A phenylalanine on a helix, close to a strand bearing tyrosine, isoleucine and valine, is the landmark of the site we study here. The target is a CheY-like receiver domain from Parafilimonas, and the binder is a 117-residue nanobody.

Target: MPVFKKALFVDDDVIAINISERLLTFNGFAEEVVAKTDGEQAKAFLLHNKADLPDIIFVDLYMSIMSGVEFIKWLNTWQAKENLHVPVYVLSSSMSIDDFNLVSKHQISGYIVKPLTSGHLKEITTKHANKLHHFLKLY

Starting nanobody: DVQLVESGGGVVQPGGSLRLSCVASGYTSGINMMGWYRQAPGKEREKVAHIFSLGSKLYADSAKGRFTISRDESKNTVYLQMNSLRPEDTAAYYCRADVDLGGPNYWGQGTLVTVSS

All structures and effects are computed, not measured, and come from comparing predicted interfaces. Numbering runs sequentially along each chain, not by an antibody scheme. Every edit is made in the binder, on the best design so far, called the working design.

## Round 1: D100W/G103A

These CDR3 edits replace an acid with a large aromatic ring and add a methyl group to a glycine. The starting design has no reliable pose, so neither old residue has known partners. Scoring the pair suggests poorer binding. The variant also lacks a pose, leaving no contacts to explain the drop, and we keep the starting design.

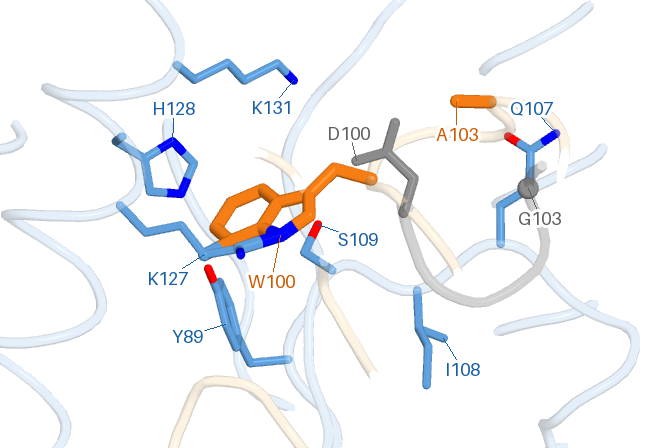
D100W/G103A near target Y89, I108, K127 and K131, with old side chains gray, new ones orange and target residues blue. In every panel, a dashed line is a polar contact in that particular model; only those that persist from model to model count as bonds in the text.

## Round 2: Y27N/S56R

Y27 in CDR1 becomes a smaller amide, and S56 in CDR2 a long cation; neither has assignable contacts yet. The model expects binding to fall. With the pose still unresolved, we cannot say why, and both edits are dropped.

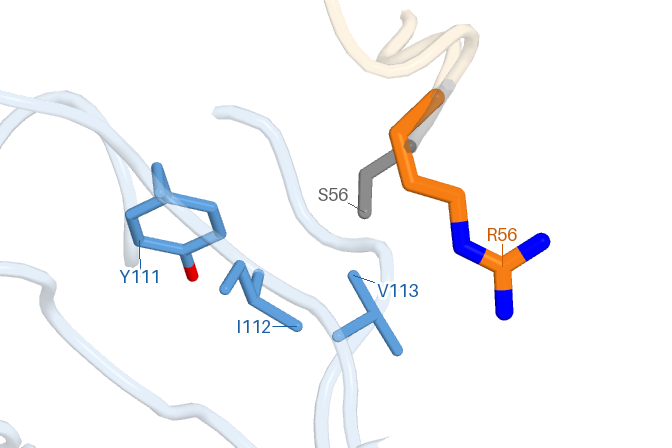
S56R beside target Y111, I112 and V113.

## Round 3: L58I/N105Y

Again without known contacts, L58 in CDR2 changes its branching and N105 in CDR3 becomes aromatic. All told, this variant is predicted to bind more strongly, and it becomes the working design.

A credible pose now appears. Binder I58 rests against target M95, I97 and F100, while Y105 finds no consistent partner. Isoleucine plausibly suits that hydrophobic patch, but the two edits are not tested apart.

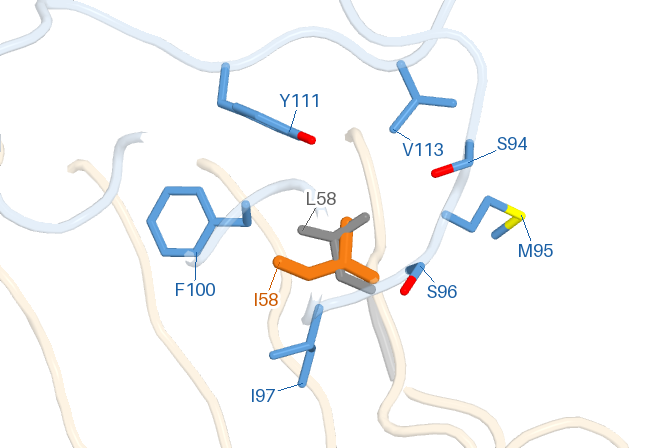
L58I among target M95, I97, F100 and their neighbors.

## Round 4: Y27T/F52M

Binder Y27 lies against target H134, and F52 in CDR2 against target F100 and Y111. Both rings give way to nonaromatic side chains. Scoring suggests much poorer binding, so the pair is discarded. No reliable pose remains. Flexible methionine may fit the target's rings less well than a flat phenyl group, though Y27T could also contribute.

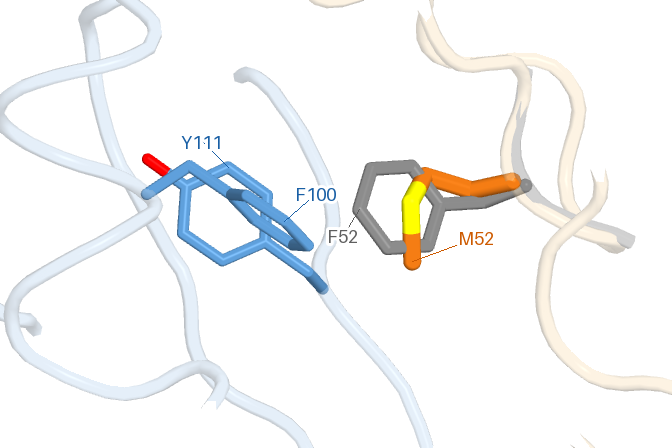
F52M next to target F100 and Y111.

## Round 5: K57I

K57 in CDR2 only grazes target M95 and V113. For isoleucine here, the model expects binding to fall sharply, and lysine stays. The pose becomes uncertain, which such light contacts do not explain. Branching next to the backbone might disturb the loop.

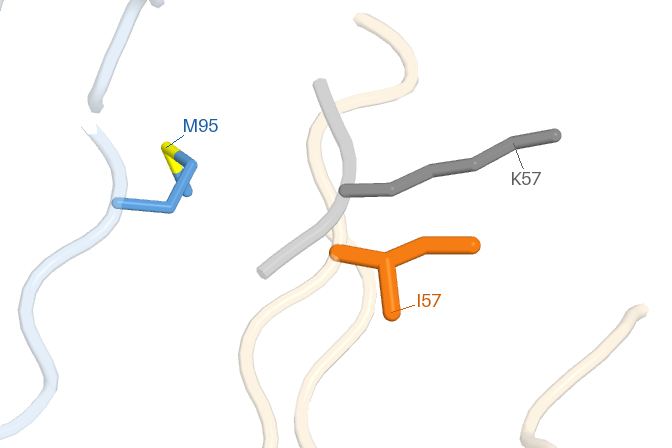
K57I near target M95.

## Round 6: F52L/D100G

These edits remove the binder ring that meets target F100 and Y111, along with the salt bridge from binder D100 to target K131. The variant is predicted to bind far more weakly and is set aside. It has no dependable pose, and either the missing ring or the missing charge could be responsible.

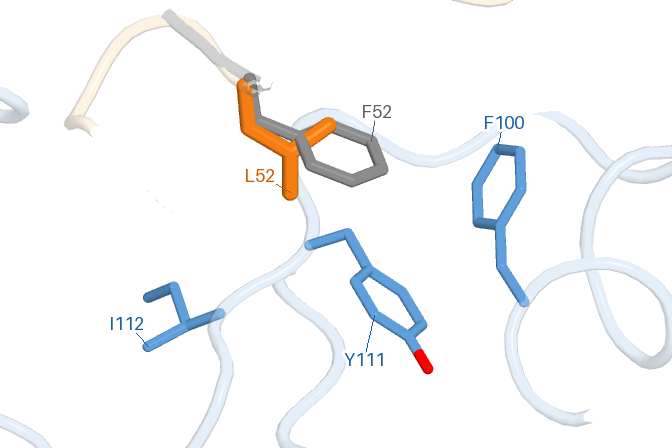
F52L laid onto the earlier design's pose, with target F100, Y111 and I112.

## Round 7: F52L/G102L

F52 again gives up its ring, while G102 in CDR3, which brushes target Q107, gains a bulky side chain. Scoring suggests much poorer binding, and neither edit is kept. The pose is lost here too. Every variant lacking F52 fares badly, which points to a need for its ring, although each carries a second edit.

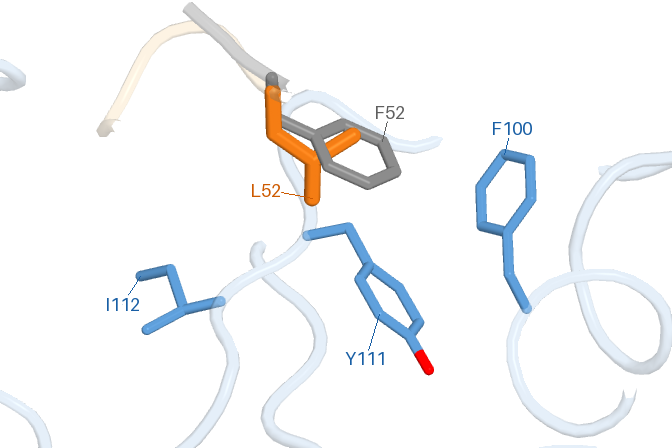
F52L placed on the earlier pose beside target F100, Y111 and I112.

## Round 8: L54D

L54 in CDR2 nestles among target Y89, I112, E123 and I124. With aspartate in its place, the model expects a steep fall in binding, so leucine stays. The variant cannot be placed reliably. A carboxylate here would probably shed water to enter a largely hydrophobic pocket, and face repulsion from E123 as well.

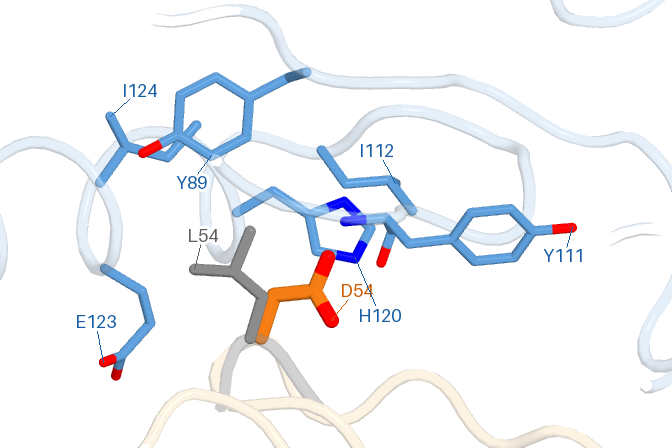
L54D laid onto the earlier pose among target Y89, I112, E123 and I124.

## Round 9: M33K

M33 in CDR1 leans on target F100, and lysine offers similar length with a charged tip. All told, the variant is predicted to bind more weakly and is not kept. Its pose is uncertain; the likely cost is putting a charge where a nonpolar side chain covered the ring.

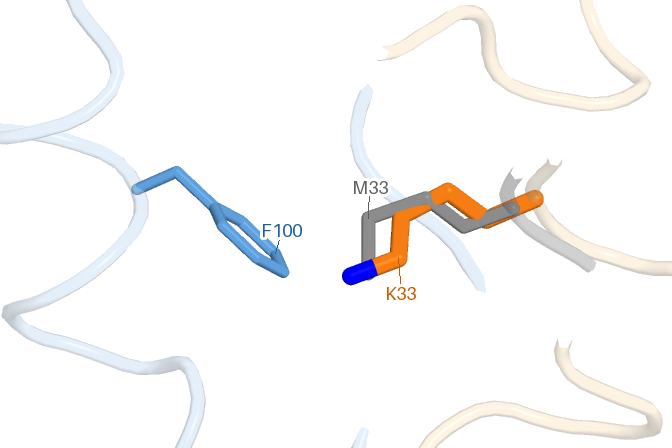
M33K beside target F100.

## Round 10: N32E

N32 in CDR1 forms a hydrogen bond with target K127. Scoring glutamate here suggests much better binding, and this becomes the working design.

E32 now makes a salt bridge with K127, and the added charge complementarity probably explains the gain. Meanwhile, binder Y27 loses target H134 and binder D100 loses target K131, so those contacts appear dispensable in this design.

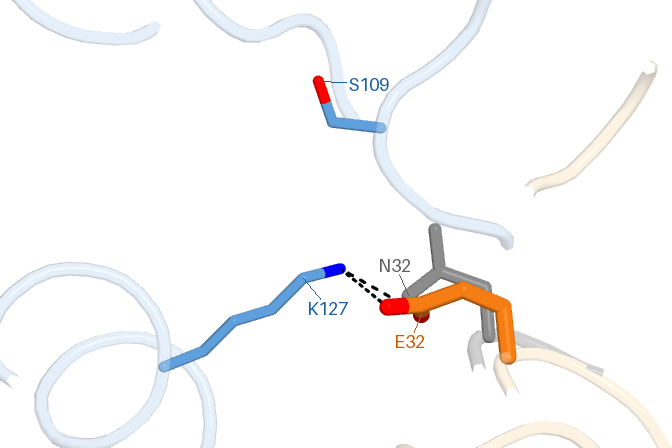
N32E with target S109 and K127.

## Round 11: S56G/G102A

Binder S56 sits against target I112 and V113 and hydrogen-bonds to the V113 backbone, while binder G102 now just reaches target S104. The model expects binding to fall sharply, and the pair is dropped. No clear pose survives. Losing the serine hydroxyl is a plausible cause, but G102A clouds the comparison.

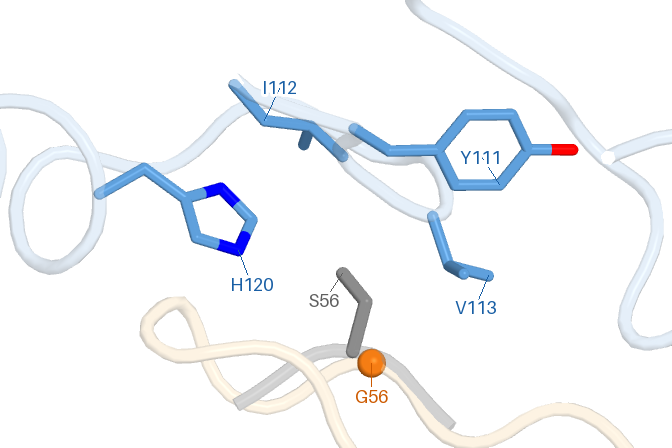
S56G near target Y111, I112, V113 and H120.

## Round 12: S56L

The same serine, held against the target strand at I112 and V113, now becomes leucine on its own. The variant is predicted to bind far more weakly, so serine stays. Again the pose is unresolved. Together with the glycine and arginine variants, this suggests a need for a small side chain that can hydrogen-bond to the strand.

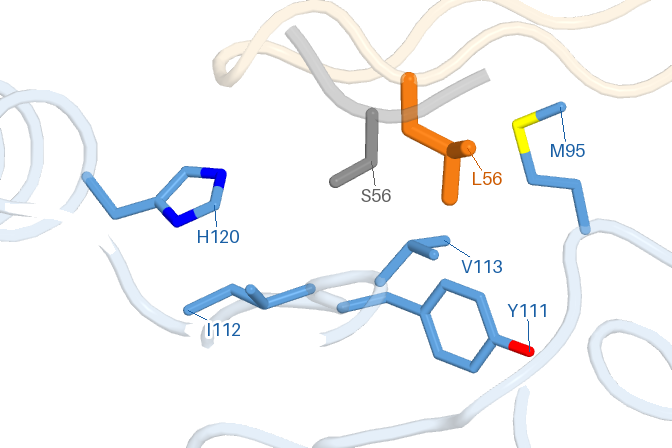
S56L beside target M95, I112, V113 and their neighbors.

## Round 13: H50L/I58V

In CDR2, H50 touches target I97, and I58 touches target M95, I97 and F100. Scoring the pair suggests much better binding, and both edits enter the working design.

Binder L50 now meets F100, while the smaller V58 lies along M95, S96 and I97. The two seem to share out the hydrophobic surface more effectively, though this round cannot divide the credit.

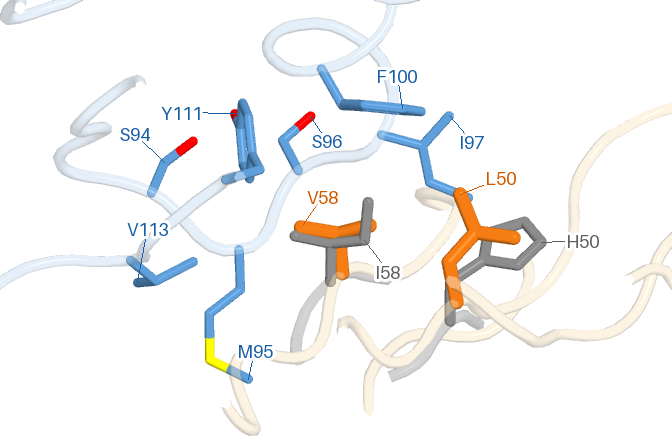
H50L/I58V around target M95, S96, I97 and F100.

## Round 14: L50A

Binder L50, resting on target F100, is trimmed to a methyl group. The model expects binding to fall, and we retain leucine. A50 makes no lasting contact, and new packing between framework K47 and target N101 does not compensate. Position 50 apparently needs enough nonpolar length to reach the ring.

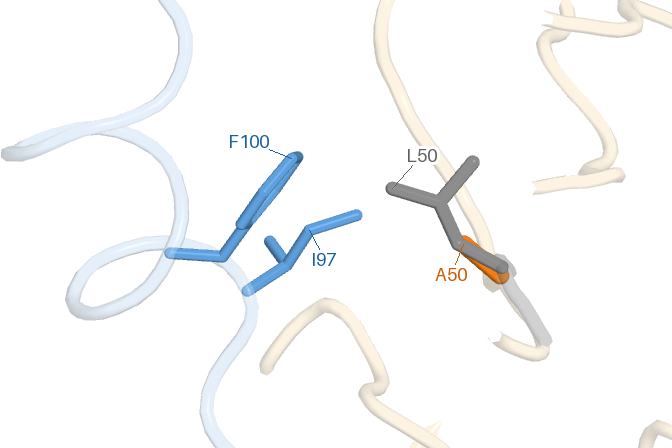
L50A near target I97 and F100.

## Round 15: K57L

We return to binder K57 and its faint contact with target M95 and V113. All told, the leucine variant is predicted to bind about as well, and the working design stands. L57 grazes the same residues, so the charge seems unnecessary. The contrast with isoleucine fits a sensitivity to branching near the backbone, although that edit was made on an earlier design.

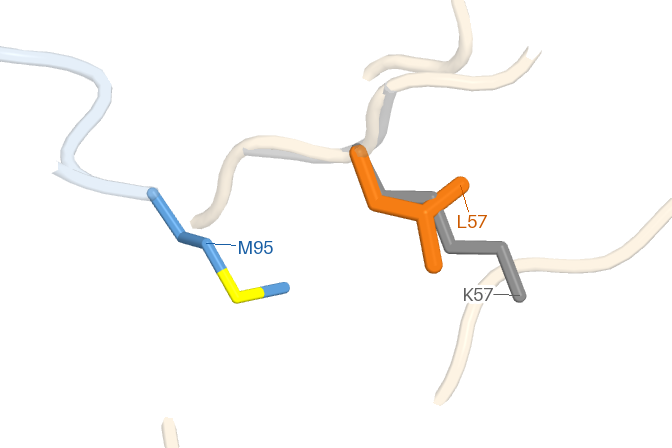
K57L near target M95.

## Round 16: L101F

Binder L101 in CDR3 lies against target I108 and G110. Scoring phenylalanine here suggests essentially unchanged binding, so leucine remains. The ring keeps those partners and also reaches target F100 and S109. Touching more residues need not help, perhaps because leucine already covers the useful surface.

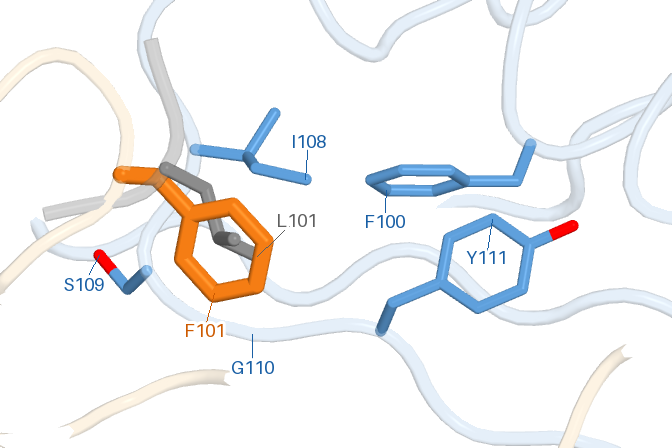
L101F among target F100, I108, S109 and G110.

## The resulting design

The best design comes from round 13 and carries N32E/H50L/L58V/N105Y. It has a confidently modelled interface and is predicted to bind far better than the start.

Final nanobody: DVQLVESGGGVVQPGGSLRLSCVASGYTSGIEMMGWYRQAPGKEREKVALIFSLGSKVYADSAKGRFTISRDESKNTVYLQMNSLRPEDTAAYYCRADVDLGGPYYWGQGTLVTVSS

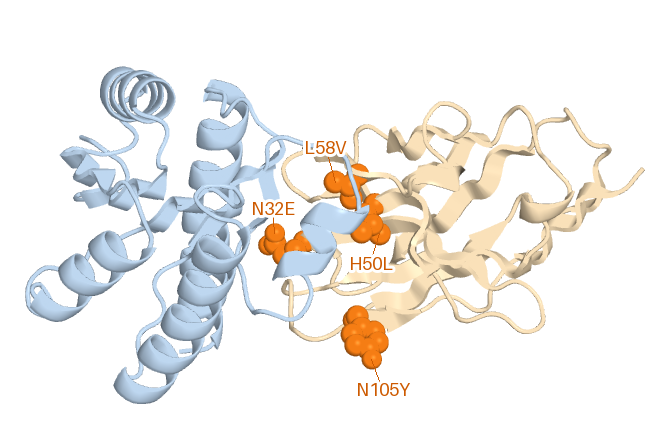
The final complex, with the target pale blue, the binder pale orange and side chains that differ from the start as orange spheres.

## What this target wants

The predictions favor hydrophobic cover for target F100, supplied by binder M33, L50 and an aromatic F52 that also meets Y111. Nearby, they favor a compact nonpolar residue at binder 58, alongside backbone hydrogen bonds from binder Y59 to target M95 and I97. Binder L54 fills the pocket by target Y89, I112 and I124, and the small S56 bonds to the target V113 backbone. At binder 101, leucine and phenylalanine serve about equally.

Among charges, the predictions favor glutamate at binder 32, opposite target K127. The framework adds a salt bridge from K75 to target E123, while K47 packs against target I97 and F100 and hydrogen-bonds to N101. Binder D61 sits near the like-charged target D98, a possible liability that remains untested.

The modelled results argue against lysine at binder 33, aspartate at 54, alanine at 50, isoleucine at 57 and replacing S56. They also argue, less directly, against removing the ring at 52.